# Mutating a nanobody against the toxin RelE

The target was the addiction module toxin RelE.

Target sequence: MELESTPVFDKDVKRLDRSERKLLQELLEKIQQQPEAGKPMEHHANVFSKRTEHRRVVYQVKQQEGKILLLLYKNRDEAYEELRKMKL

Starting nanobody, numbered sequentially along the chain: EVQLAESGGGLVEPGGSLRLSCAASGRMFALLNMGWGRQAPGKQRELVATISFDGDTNYVDSVKGRFTISRDNAKNTVYLQMNSLKPEDTAVYYCNAKSKFYGPAGSDSWGQGTQVTVSS

The two are predicted to dock like this:
């Protein structure tokens, strides 16, 4: 499945340091290989999360398009807050 | 898709310096592998410097020690600092972007190019 991103995700990853970008790449590879192995997000169909030590990628699986939409990369509290603002 | 715009080319004497810039527009710049290629008259385009999304750099031997690739993810920009320029560096220089996660494997985006001419 192909990965896409939102403007929020793009902003979240812009200033990551080298070590965190490497961790994120590894996480995105796992997401692409097994999209539904992530933690399902309550109240949001087809939305999952997968974490590094301090942050998580929240993503939406768009099965009919063969795409995964990367929504954000934030810590737990910020992720729930930002997801609440999104009209999914 | 990613759109790339190069600048900074020009005419310079041997031994001189130029700094090329590449402004990128589009999604996930921080996760793109970026590079600079060049095409001299009558030759095929060759990548000469690359910088991965996690910051690892690589150079071909002919430019190693003279050229430095860098990126500024906050500005969606890649640079090529070219020092100790030689006549054989004369070429059109192109910015390159490659995504590990988008499109068919091996898909590249290239800019329109900027001319660098090293001559007395």

All structures and binding outcomes described here were computed rather than measured.

## Step 1: D54E

In CDR2 of the starting nanobody, D54 made a backbone hydrogen bond to the target's R18. With D54E, predicted affinity stayed about level, so the starting design remained the reference, the best design so far. E54 kept the bond and also reached target K22. A backbone bond depends little on side-chain length, which may explain the indifference.

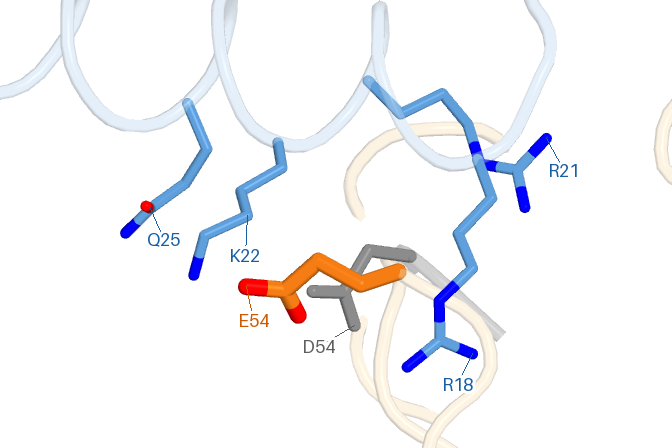
D54E with target R18, R21, K22 and Q25; close-ups show the old side chain in gray, the new one in orange and target residues in blue. These views use one predicted model apiece and draw its polar contacts as dashes; only those that persist from model to model count as bonds in the text.

## Step 2: R27P+L31R

In the nanobody's CDR1, R27 only grazed target S5 and D10, while L31 lay against target F9 and L24. R27P+L31R was a predicted loss for binding and was dropped. The variant could not be placed reliably on the target. Arginine probably suited that hydrophobic patch poorly, but proline could also have distorted the loop.

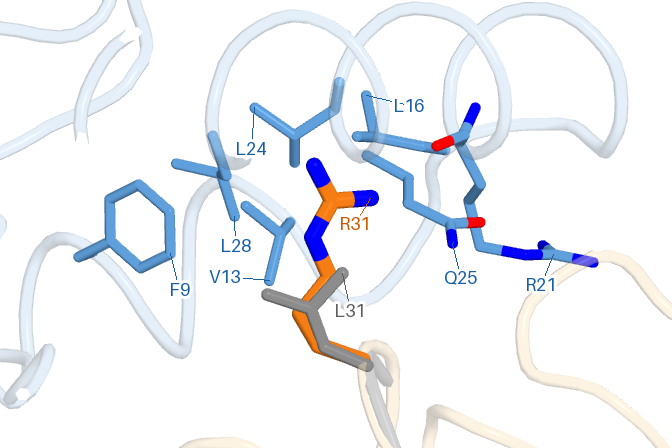
L31R, overlaid on the reference pose, with target F9, V13, L16, R21, L24, Q25 and L28.

## Step 3: F53Q+G103R

The nanobody's F53, in CDR2, rested against helical R21, K22 and Q25 of the target and made a backbone hydrogen bond to R21. G103, in CDR3, made one to target E2. The F53Q+G103R variant was modelled to perform on par with the reference and was not kept. Q53 retained the R21 bond and hydrogen-bonded to Q25, while R103 leaned on E2. An aromatic ring seemed dispensable at 53, though the mutations could have offset each other.

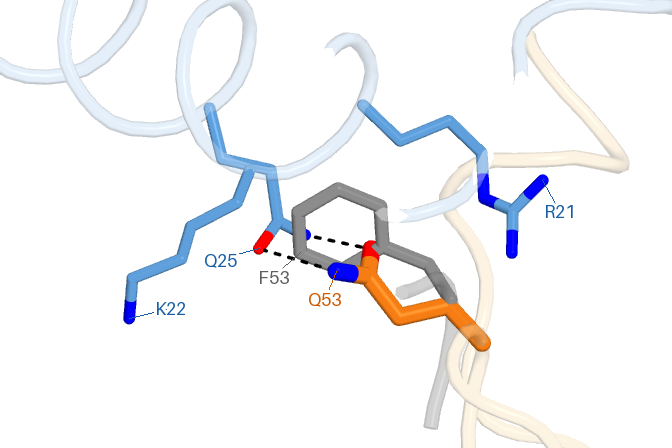
F53Q with target R21, K22 and Q25.

## Step 4: R27N

The nanobody's R27 was still at the fringe of target S5 and D10. With R27N, affinity was expected to stay put, and the reference was unchanged. N27 settled against S5, apparently exchanging one minor contact for another.

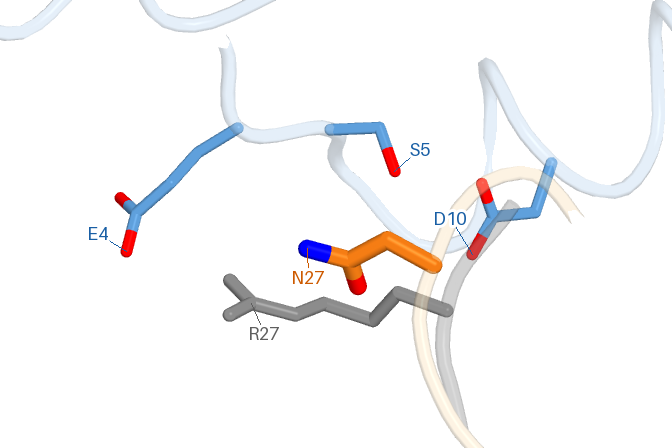
R27N with target E4, S5 and D10.

## Step 5: G55E

G55, in the nanobody's CDR2, hardly reached target R18 and R21. G55E was a computed gain for binding and became the reference. E55 formed a salt bridge with R21. The likely reason was charge complementarity: a carboxylate now faced a basic stretch of helix where glycine had offered no side chain.

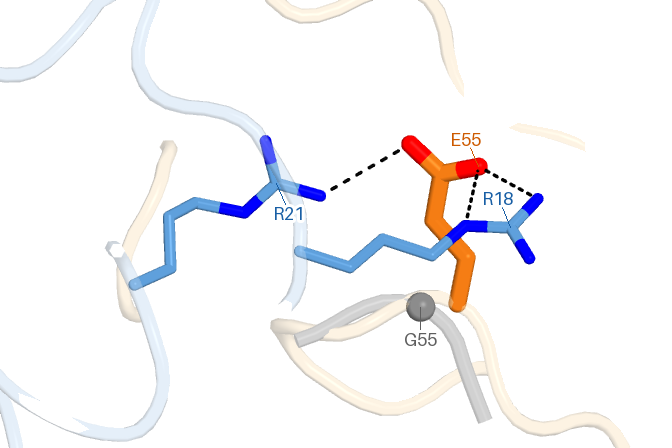
G55E with target R18 and R21.

## Step 6: G103S

The nanobody's G103 made a backbone hydrogen bond to E2, on the target's N-terminal strand. The G103S variant performed about as well as the reference in the prediction and was set aside. S103 held no lasting contact with the target, suggesting that the E2 bond had been worth little.

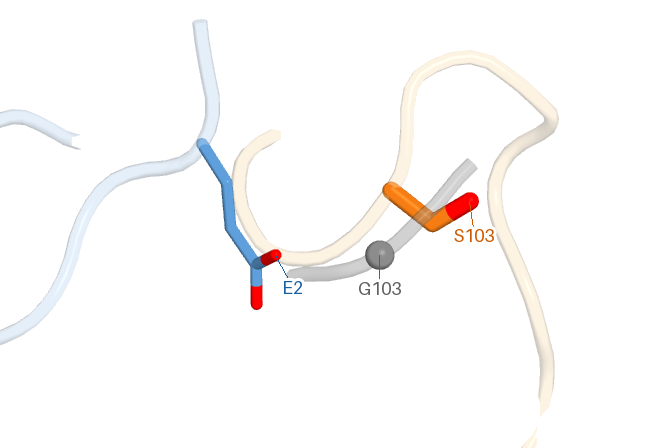
G103S with target E2.

## Step 7: F53V

The nanobody's F53 lay across target R21, K22 and Q25, with its backbone bonded to R21. With F53V, predicted affinity increased, and the variant became the reference. V53 preserved all of those contacts. Meanwhile, the nanobody's L31 gained contact with target F9 and R21 and a backbone hydrogen bond to Q25. The smaller side chain may have let CDR1 sit more snugly against the target.

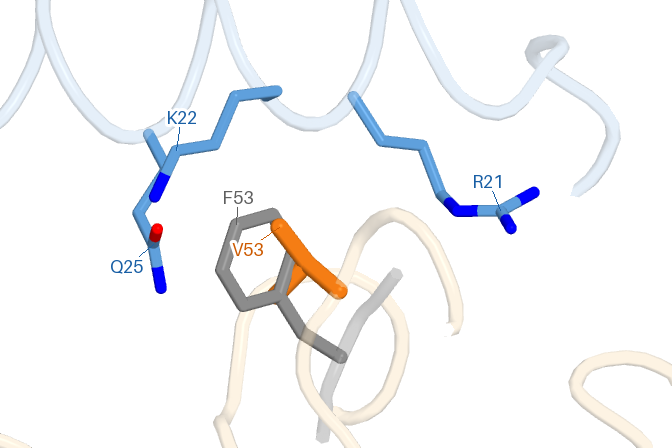
F53V with target R21, K22 and Q25.

## Step 8: E55G

The nanobody's E55 now rested against target R18 as well as forming its salt bridge with R21. The reversion E55G was a large predicted loss for binding, so E55 stayed. G55 scarcely met R21. The nanobody's L31 lost its R21 contact, and both L31 and N33 lost hydrogen bonds to target Q25. New contacts from the nanobody's A30, D54 and D56, including a salt bridge from D56 to target R18, did not compensate. E55 therefore seemed to help position the neighboring loop as well as supply charge.

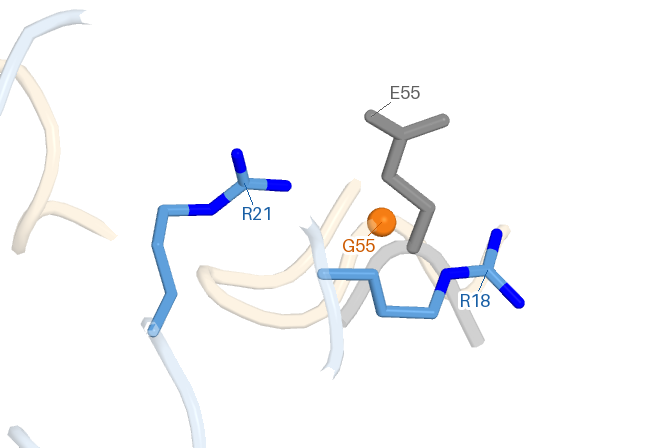
E55G with target R18 and R21.

## Step 9: K100F

K100, in the nanobody's CDR3, made a backbone hydrogen bond to target Q32. The K100F variant was computed to be on par with the reference and was not adopted. F100 lay against target Q25, which the nanobody's F101 no longer touched. In CDR1, R27 and M28 lost hydrogen bonds to target S5 and D10, respectively. The new ring appeared to redistribute contacts without net benefit.

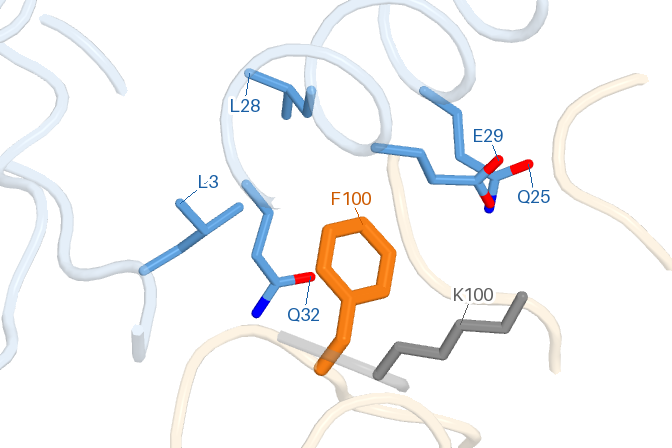
K100F with target L3, Q25, L28, E29 and Q32.

## Step 10: R27Q

In this reference, the nanobody's R27 lay along target S5, P7 and D10, with a hydrogen bond to the S5 backbone and a salt bridge to D10. With R27Q, modelled affinity rose, and the mutation was carried forward. Q27 kept the S5 bond and rested against target E4 and S5, giving up P7 and D10. The contacts did not clearly explain the gain, but the salt bridge was evidently expendable in this background.

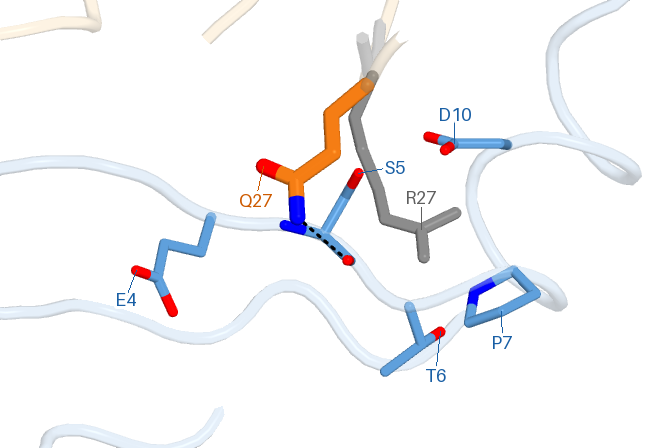
R27Q with target E4, S5, T6, P7 and D10.

## Step 11: L31D+F101W

The nanobody's L31 nestled among target F9, V13, R21 and L24, with a backbone hydrogen bond to Q25. Its F101 made a main-chain hydrogen bond with target L3 and lay against L3, Q25, L28 and E29. L31D+F101W was a severe predicted loss for binding and was discarded. No dependable binding arrangement emerged. Burying aspartate among hydrophobic residues was a plausible cause, although this step alone could not rule out the tryptophan.

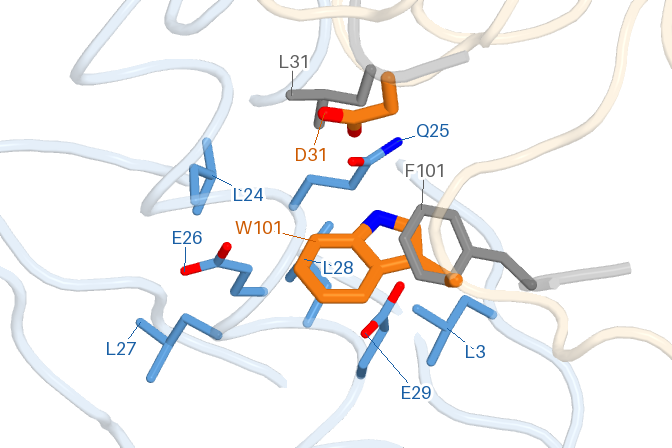
F101W and L31D, overlaid on the reference pose, with target L3, L24, Q25, E26, L27, L28 and E29.

## Step 12: L31D+V53L+K100D+Y102V

The nanobody's L31 occupied the same hydrophobic patch, and its V53 sat against target R21, K22 and Q25. In CDR3, K100 was backbone-bonded to target Q32, and Y102 just brushed target L3. The L31D+V53L+K100D+Y102V variant performed far worse than the reference in the prediction and was dropped. Its placement on the target was again uncertain. The recurring L31D was the natural suspect, though D100 might also have been repelled by the target's E29.

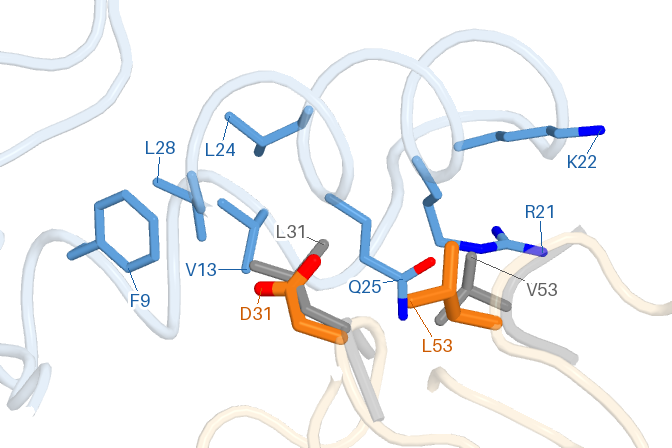
L31D and V53L, overlaid on the reference pose, with target F9, V13, R21, K22, L24, Q25 and L28.

## Step 13: G26L+L31M+Y102R+G103N

The nanobody's G26, Y102 and G103 had only glancing contact with target D10, L3 and E2, respectively, while its L31 lay against target F9, V13, R21 and L24. With G26L+L31M+Y102R+G103N, affinity was predicted to increase, and all four mutations entered the reference.

M31 rested against target R21, L24 and Q25, and R102 against target E2. L26 found no stable partner, and N103 only skimmed E2. The nanobody's Q27 lost contact with target E4, its V53 with K22, and its N33 no longer bonded to Q25. Methionine kept position 31 hydrophobic and arginine brought positive charge near E2. Either could have helped, but no mutation was isolated.

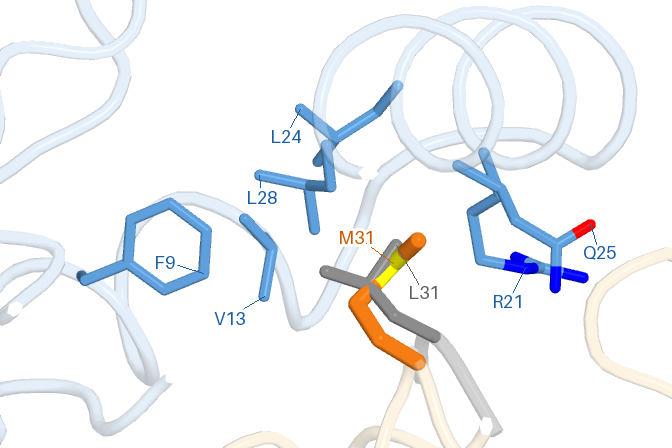
L31M with target F9, V13, R21, L24, Q25 and L28.

## Step 14: A30K+D54E

The nanobody's A30, in CDR1, sat against target V13, and its D54 was at the edge of target R18 and K22. A30K+D54E was a large computed loss for binding and was not kept. K30 left V13 and only grazed target K14 and R21, while E54 lay against K22. The nanobody's M28 lost its backbone hydrogen bond to target D10, although M31 gained one to Q25. Since D54E alone had been neutral in step 1, the lysine was the likelier cause, being long and positive at a close contact flanked by basic residues.

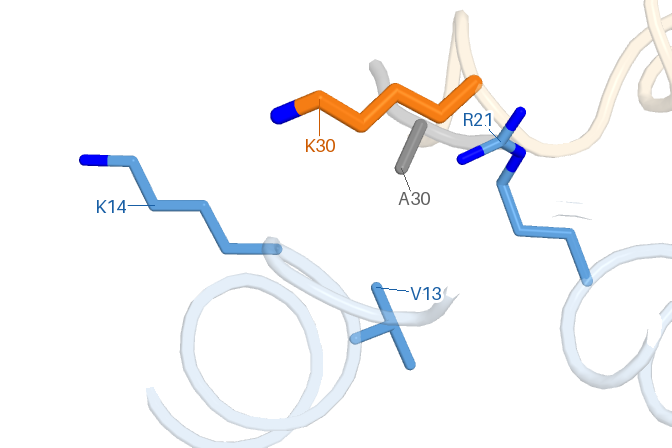
A30K with target V13, K14 and R21.

## Step 15: N103R

The nanobody's N103 had only a marginal contact with target E2. The N103R variant was predicted to perform on par with the reference, so N103 stayed. R103 lay against E2 and made a backbone hydrogen bond to it, and the nanobody's D54 gained contact with target K22. As in step 6, contact between position 103 and E2 seemed to count for little.

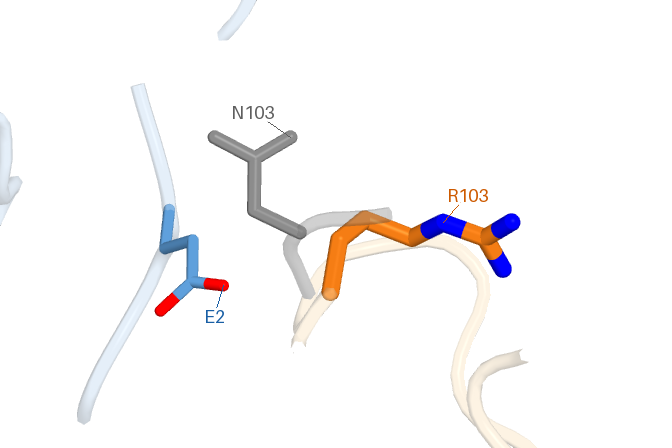
N103R with target E2.

## Step 16: Q27R+F101W

The nanobody's Q27 hydrogen-bonded to the backbone of target S5. Its F101 lay against target L3, Q25, L28 and E29, with backbone hydrogen bonds to L3 and Q32. With Q27R+F101W, expected affinity increased, and the variant became the reference.

R27 touched target P7 and restored the salt bridge to D10. W101 kept all the contacts of phenylalanine, and the nanobody's M28 gained target L70. The larger ring may have filled the space between strand and helix more fully. Glutamine had been favored at 27 in step 10, which pointed toward the tryptophan, but the background had changed and the credit could not be assigned. That W101 fitted here strengthened the suspicion of L31D in step 11.

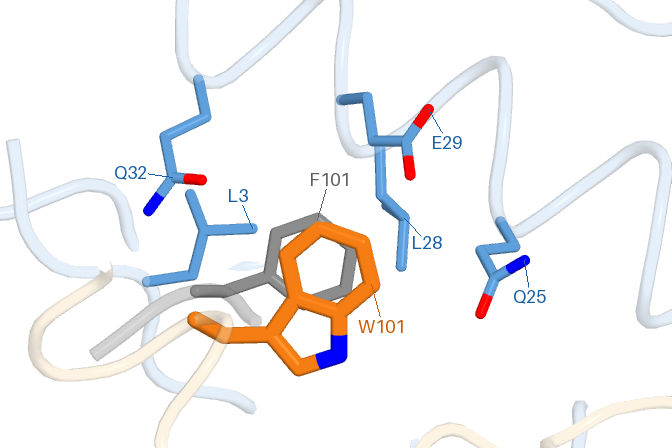
F101W with target L3, Q25, L28, E29 and Q32.

## Step 17: D54E

The nanobody's D54 now made a backbone hydrogen bond to target R18 and rested against K22. D54E was predicted to be binding-neutral and was not adopted. E54 reproduced both contacts, while the nanobody's E55 lost its contact with R18. As in step 1, either acidic side chain seemed to serve.

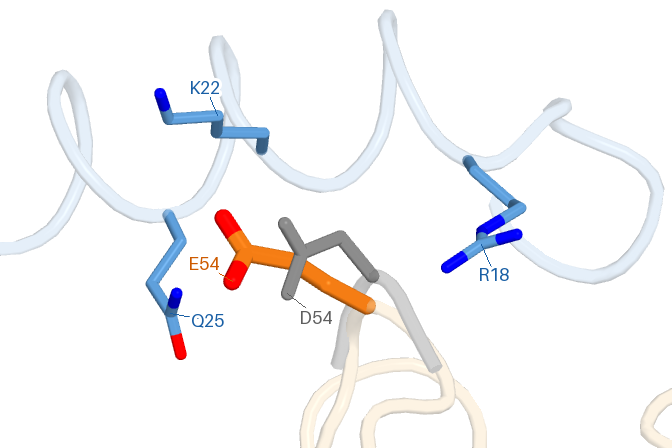
D54E with target R18, K22 and Q25.

## The resulting design

The best design was the reference from step 16, which differed from the start by G26L+L31M+F53V+G55E+F101W+Y102R+G103N. It was predicted to bind far better than the starting nanobody, with a confidently modelled interface.

Final sequence: EVQLAESGGGLVEPGGSLRLSCAASLRMFAMLNMGWGRQAPGKQRELVATISVDEDTNYVDSVKGRFTISRDNAKNTVYLQMNSLKPEDTAVYYCNAKSKWRNPAGSDSWGQGTQVTVSS

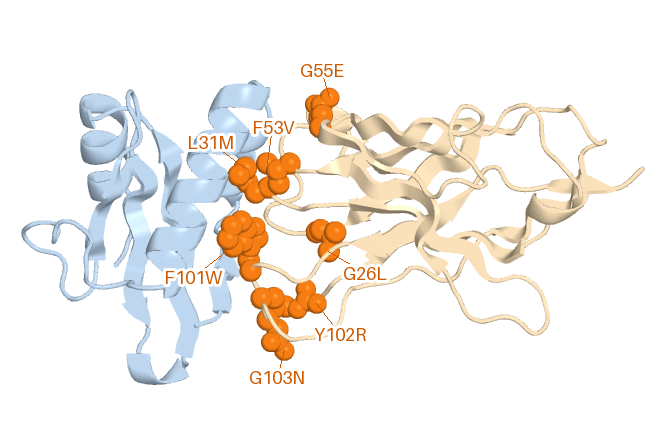
The whole final complex, with the target in pale blue, the nanobody in pale orange and side chains that differ from the start as orange spheres.

## What RelE wants from a binder

At the target's basic R18, R21 and K22, the predictions favored an acidic CDR2. The clearest evidence was the nanobody's E55, salt-bridged to R21: adding it helped and removing it cost heavily. Beside it, compact valine was preferred to phenylalanine at 53, and either aspartate or glutamate suited 54.

At the hydrophobic patch around target V13 and L24, the predictions favored a small CDR1 residue such as alanine at 30 and leucine or methionine at 31. The nanobody's M28, never varied, touched target S5 and L70 and was backbone-bonded to D10. Either arginine or glutamine served at 27, with no consistent preference.

In CDR3, the favored designs held a large aromatic residue at 101, between target L3 and the helix bearing Q25, L28 and E29. The nanobody's K100 finished in a salt bridge with E29, though phenylalanine had been tolerated there, and position 103 mattered little.

The predictions argued against losing E55 and, less directly, against charge at 31 or lysine at 30, which were tried only alongside other mutations. Extra contacts at the rim of the interface did not in themselves improve predicted binding.